Shaping a nanobody against 4-hydroxybenzoyl-CoA thioesterase

The surface this binder covers on bacterial 4-hydroxybenzoyl-CoA thioesterase is a patch of beta strands edged by loops and helical segments, where nonpolar side chains lie among charged and polar ones. The binder is a nanobody of 118 residues. Every structure here is computed, and each effect on binding is a judgment drawn from the modelled interface, with nothing measured.

Target sequence: MTQPVPALEAVQKILDPVFPGLMGVRLLTLEPERVIAELVVRPDLCTVGGILHGGAYMAFADTLGAVGTLINMPQGKRTTTTDSSTKFISGARVNSAVTGESIALHRGRTTMVWQTTIRSAEGKLCAVVTQTQLILEA

Starting binder: ELQLVESGGGLVQAGGSLTVSCAASGFKLKSYNMHWSRQAPGKERELVATIAVKGGTYYADTVKGRFTISRDNAKNTLYLQMNSLKPEDTAMYYCARLQGPGRGGWYWGQGTQVTVSG

Structure prediction before any mutation:
Amino acid sequence: MTQPVPALEAVQKILDPVFPGLMGVRLLTLEPERVIAELVVRPDLCTVGGILHGGAYMAFADTLGAVGTLINMPQGKRTTTTDSSTKFISGARVNSAVTGESIALHRGRTTMVWQTTIRSAEGKLCAVVTQTQLILEA
Amino acid sequence: ELQLVESGGGLVQAGGSLTVSCAASGFKLKSYNMHWSRQAPGKERELVATIAVKGGTYYADTVKGRFTISRDNAKNTLYLQMNSLKPEDTAMYYCARLQGPGRGGWYWGQGTQVTVSG
């Protein structure tokens, strides 16, 4: 029996009081195979020289893979990241915005694999992240 | 159903001020980061101002200190107040919401023209 995808606003409320909320991650699309979000490139998310910190890319992508798993896994379970690999390709300017699109590569009973593509406001490819989420009993 | 309609553009002398507006329908402005971008003839689009859901505002270096983004959530309307206008600010101004990287990536209105002479 397939559970309906949770409302975007409900998932956003889960993120708002914790680290993704501190970063300012805003969900735009929640579908079983695809999660899309936005991140404003605030100065305090940047490295010296005014581009988005590599760690911010990683944390943004980690959030999307976790959300993708959350909306697919059975209720009452939890998830954690066990592997994440990032290719850093281009910087994103301070005071701009980036999108993240996470696509399910595998949605299994105990693991899910997500690939997140992060692009600048101009459409430039900034990073590609592949991550494995483990699904656990609560 | 999702609609963004910009208005308030016009001809202004250098050094002058102008406020452009964007009426939104089909969604609540308060739930999304909202942006103003502009495109001058022969130039790429430039993101000039952002107001985040939590209220923070962010500006491109080219307009910082001169432009102010704001919104009225009750009227579901976004504003850009432009002061100390320069001929370089001449452009079509678009209010925008990031739609996701599907087709287009950004959702824009039709724009309102701002022309700065002198």

Numbering is sequential along each chain and follows no antibody scheme. At the start, the binder's CDR1 loop hydrogen-bonds to target E38 through N33 and H35. Its CDR2 lays Y58 against target V40, R42, P43 and N95, while its CDR3 sets L98 against target L28, E38 and T99.

1. Does R103A give this binder better affinity than the starting design has? Result: Yes, better predicted affinity. In CDR3, R103 has no steady partner, whereas the alanine lightly brushes target E122 and G123. Shedding a long, charged side chain that holds nothing may help the loop settle. The edit is carried forward.

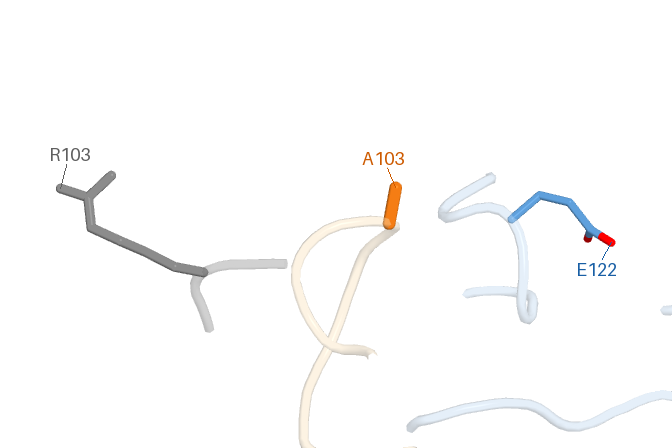
R103A near target E122, with the old binder laid onto the new pose, the old side chain gray, the new one orange and the target blue. The close-ups each come from a single predicted structure, whose polar contacts are dashed; the text goes by what most predictions agree on, which may be fewer bonds.

2. Would G100D/G102L hurt the binder's grip on the target? Result: Yes, it is predicted to weaken binding greatly. Between them, these CDR3 glycines graze target I36, T99, R119 and G123. Their replacements meet target R34, the aspartate through a salt bridge and the leucine only faintly. Perhaps the loop needs the small size or flexibility of glycine, though neither edit is tested alone. Both are dropped.

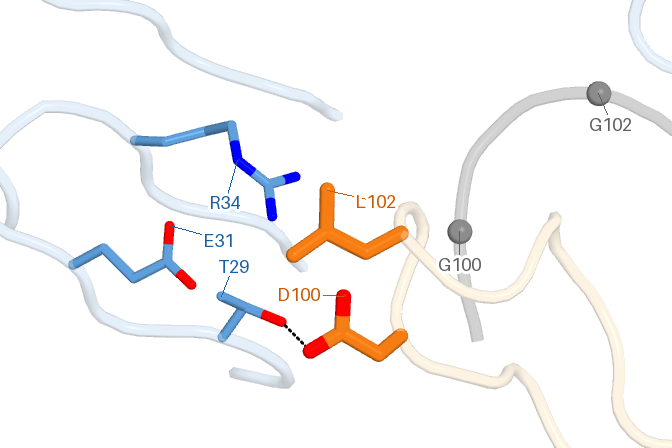
G100D/G102L with target T29, E31 and R34, the old binder laid onto the new pose.

3. Imagine a binder that differs from the best design so far only by Y59N/G100D. How would its affinity compare? Result: Far lower predicted affinity. In CDR2, position 59 keeps its backbone hydrogen bond to target N95. D100 again pairs with target R34, and binder K54 loses its hydrogen bond to the backbone of target G21. Two large setbacks sharing G100D make the aspartate the likely cause, despite its salt bridge. Neither edit stays.

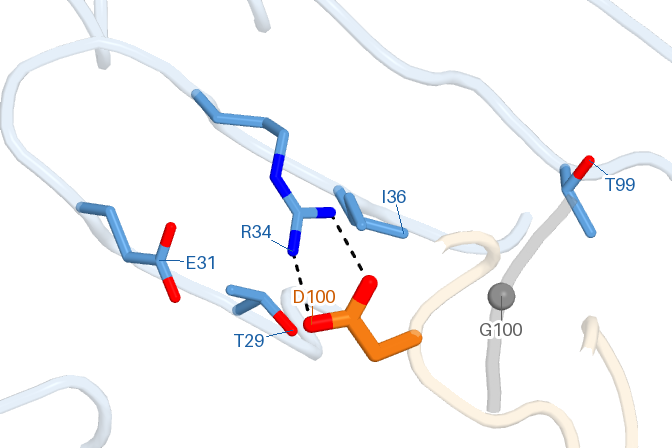
G100D with target T29, E31, R34, I36 and T99.

4. What happens to affinity when Y32F is introduced? Result: Predicted affinity holds steady. Either ring at this CDR1 position rests against target L28, which suggests that the tyrosine's hydroxyl adds little. With nothing gained, Y32 stays.

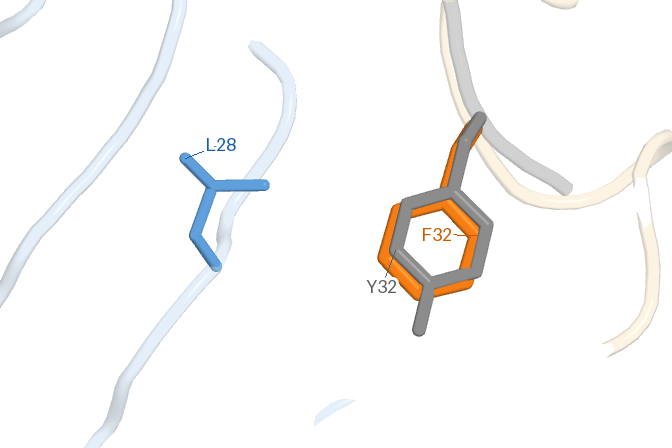
Y32F beside target L28.

5. Would you expect K54I/L98N to help the binder engage the target? Result: No, modelled engagement seems unaffected. In CDR2, I54 gives up the hydrogen bond to target G21 and just grazes target D16. In CDR3, L98 lies against target E38 and T99, while asparagine hydrogen-bonds to both and also meets target L28. Elsewhere, binder Y32, N33 and W106 each lose an interaction, so gains and losses may cancel. The pair is set aside.

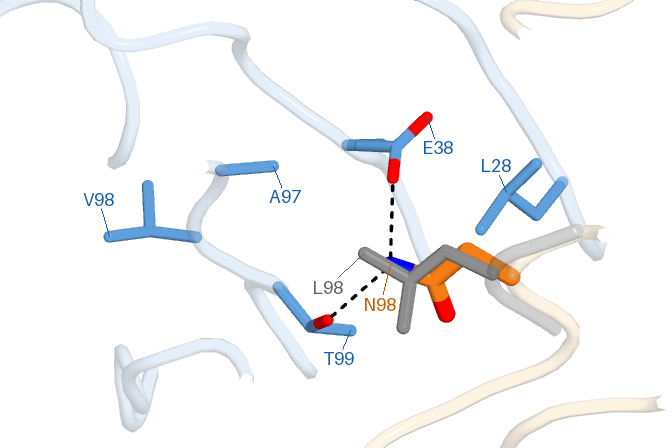
L98N among target L28, E38, A97, V98 and T99.

6. Does V53I/Y58F reduce affinity? Result: Yes, computed affinity drops sharply. In CDR2, V53 leans on target R26, and Y58 covers target V40, R42, P43 and N95. Adding a carbon and removing a hydroxyl look like mild changes, yet this design cannot be placed reliably on the target, so contacts cannot explain the loss. Both edits are discarded.

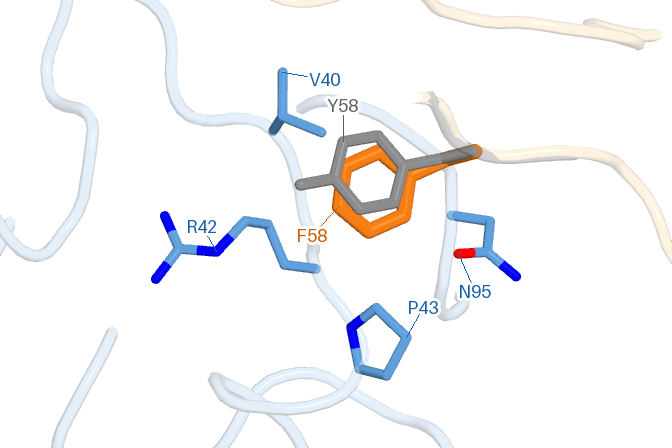
Y58F with target V40, R42, P43 and N95, the variant laid onto the earlier design's pose.

7. Does V53D/P101S give better affinity than the best design so far has? Result: No, poorer predicted affinity. D53 turns the packing against target R26 into a salt bridge, and binder K54 trades its bond to target G21 for a salt bridge with target D16. In CDR3, proline rests on target E101, which serine scarcely reaches. Exposed charge pairs compete with water and may not repay the lost packing and loop stiffness. Neither edit is kept.

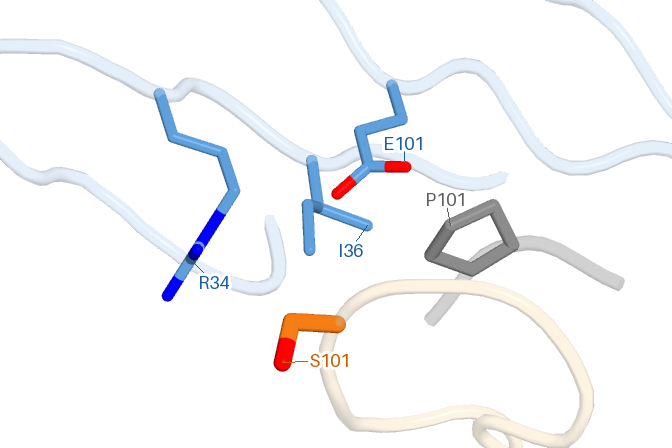
P101S with target R34, I36 and E101, the old binder laid onto the new pose.

8. Would V53W/L98A hurt the binder's grip? Result: No, it is predicted to improve it. Tryptophan keeps the contact with target R26 and extends to target Q12. Alanine still meets target E38 but lets go of target T99, and binder W106 loses its hydrogen bond to the backbone of target A121. A broad aromatic ring suits the flat ends of arginine and glutamine, which may explain the gain, but the credit belongs to the pair. Both edits join R103A.

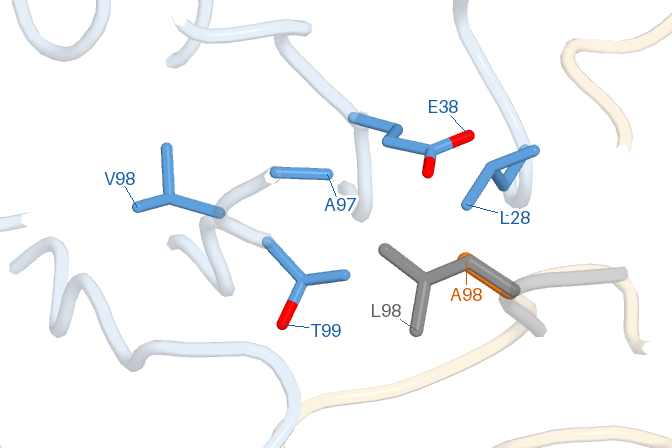
L98A among target L28, E38, A97, V98 and T99.

9. Imagine changing the best design so far only by H35R/A98R. Where would its affinity stand? Result: Far lower, by prediction. Beforehand, H35 hydrogen-bonds to target E38 and A98 sits against it. Arginines might seem natural partners for a glutamate, but no trustworthy pose emerges. Two long, positive side chains may crowd and repel each other here. Both are dropped.

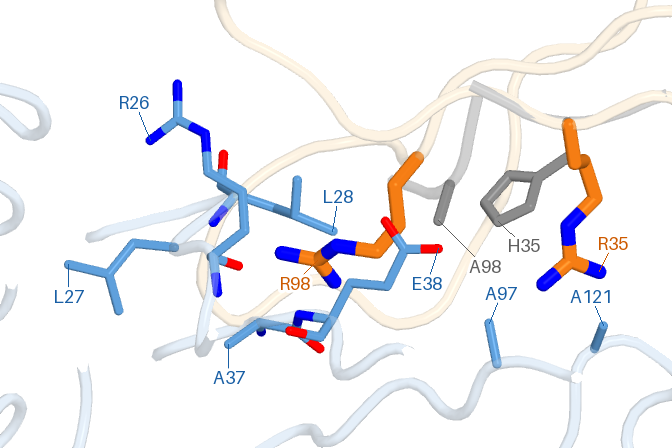
H35R/A98R with target R26, L28, E38 and their neighbours, the variant laid onto the earlier design's pose.

10. What happens to affinity with S31N/G100S? Result: Computed affinity stays level. In CDR1, position 31 bonds to target R26 through its backbone, which asparagine also supplies. S100 keeps the glycine's faint contacts with target I36 and T99 and brushes target R34, while binder P101 gains packing against target T99. Position 100 thus seems to tolerate a small, neutral side chain. The edits are not adopted.

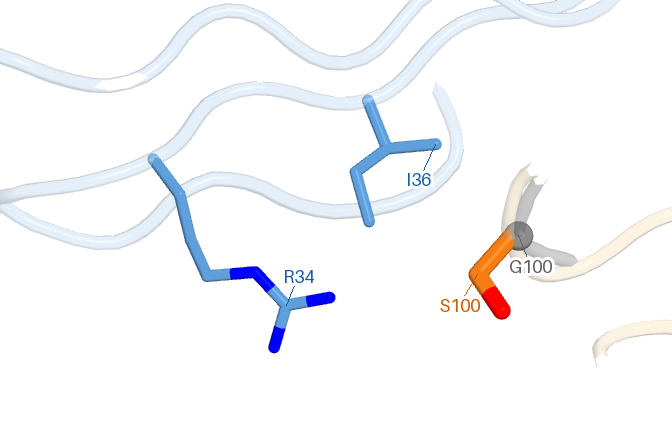
G100S beside target R34 and I36.

11. Would you expect Y58E/A98M to help engagement? Result: No, it is predicted to hinder it severely. Of the tyrosine's partners, glutamate retains only target R42. Binder Y59 also loses its bond to target N95, and binder N33 its contact with target V40. Methionine spreads across target L28, E38, A97, V98 and T99, yet that wider contact does not rescue the design. Losing the ring is a plausible cause, though methionine may contribute. Neither edit stays.

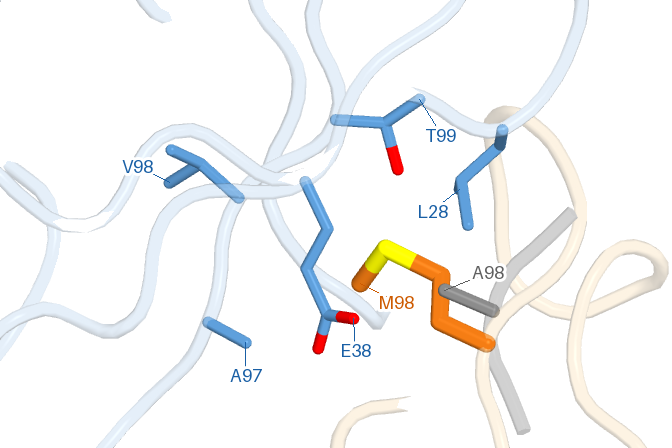
A98M among target L28, E38, A97, V98 and T99.

12. Does Y58W/A103M reduce affinity? Result: Yes, predicted affinity falls steeply. Tryptophan holds target R42 and N95 but misses target V40 and P43, and binder K54 loses its bond to target G21. In the best design so far, A103 shares a backbone hydrogen bond with target A121, whereas methionine finds no lasting contact. The target may need tyrosine's particular shape and hydroxyl, although either edit could be responsible. Both are discarded.

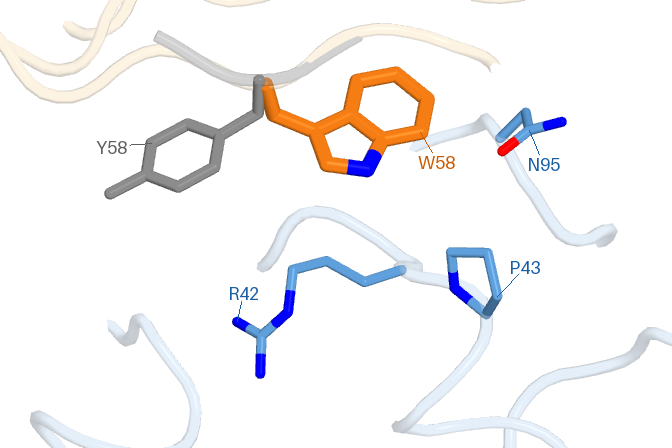
Y58W with target R42, P43 and N95, the old binder laid onto the new pose.

13. Does P101V/A103V give better affinity than the best design so far has? Result: No, about equal predicted affinity. V101 keeps the proline's contacts with target E101 and R119 and adds target T99 and G100. V103 exchanges the backbone bond to target A121 for packing against target E122. The added contact may simply offset the lost bond, and the pair is left behind.

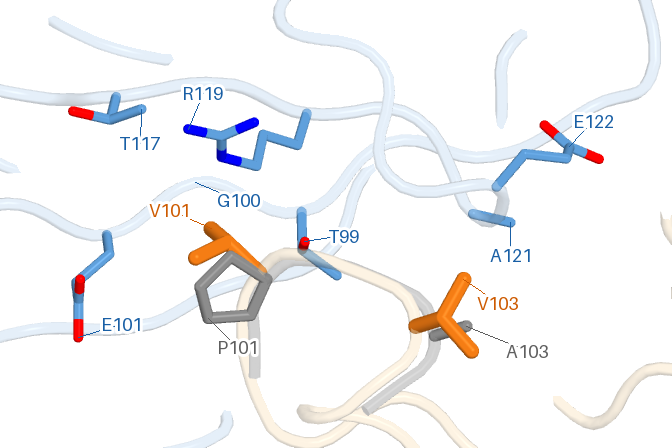
P101V/A103V with target T99, G100, E101, R119, A121 and E122.

14. Would K28T hurt the binder's grip? Result: No, binding is expected to hold steady. Neither lysine nor threonine at this CDR1 position makes a stable contact with the target, so there is probably little to gain or lose. K28 stays.

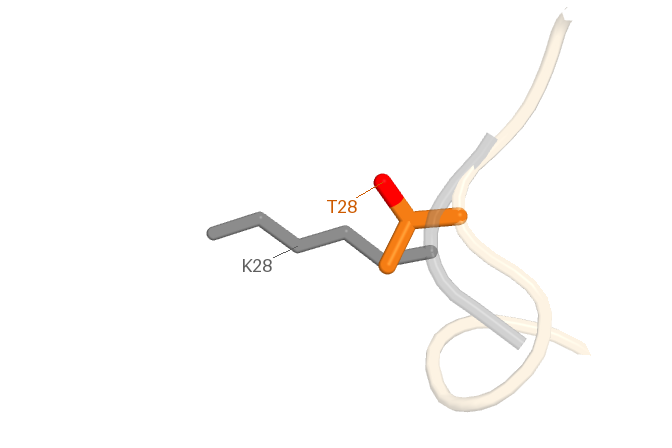
K28T, with no target residue near enough to be drawn.

15. Imagine that W106L is the only change to the best design so far. How would affinity compare? Result: Lower predicted affinity. This CDR3 tryptophan spans target T99 and A121, while leucine reaches only the latter. The edit is made alone, so the loss is its own, probably because a smaller side chain cannot bridge strand and loop. W106 stays.

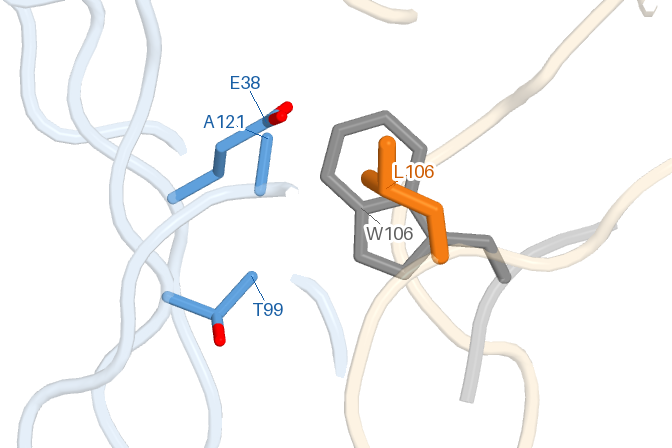
W106L with target E38, T99 and A121.

The best design overall is design 8, which carries V53W/L98A/R103A. It is predicted to bind far better than the start, and its interface is modelled with confidence.

Final binder: ELQLVESGGGLVQAGGSLTVSCAASGFKLKSYNMHWSRQAPGKERELVATIAWKGGTYYADTVKGRFTISRDNAKNTLYLQMNSLKPEDTAMYYCARAQGPGAGGWYWGQGTQVTVSG

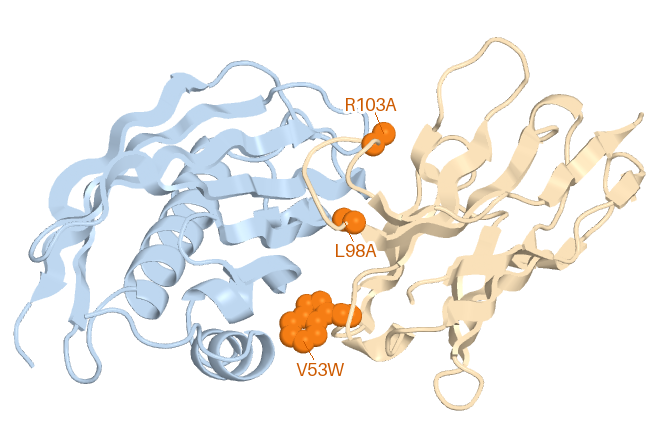
The whole final complex, with the target pale blue, the binder pale orange and the side chains that differ from the start as orange spheres.

What, then, does this target want from a binder? The predictions favor hydrogen-bonding side chains at binder N33 and H35, facing target E38, with aromatic rings around them: Y58 over target V40, R42, P43 and N95, W106 across target T99 and A121, and tyrosine or phenylalanine at 32 against target L28. They favor tryptophan at 53, on target Q12 and R26, together with alanine at 98, and they prefer alanine to arginine at 103. Hydrogen bonds from binder S31, K54, Y59 and Q99 complete the modelled interface, and binder position 100 seems best kept small and neutral.

The predictions disfavor shrinking binder W106 to leucine. On the evidence of paired edits, they also disfavor replacing binder Y58, putting aspartate at 100, placing arginines at both 35 and 98, and combining aspartate at 53 with serine at 101. On this surface, a new salt bridge or a wider spread of contacts is no guarantee of better predicted binding.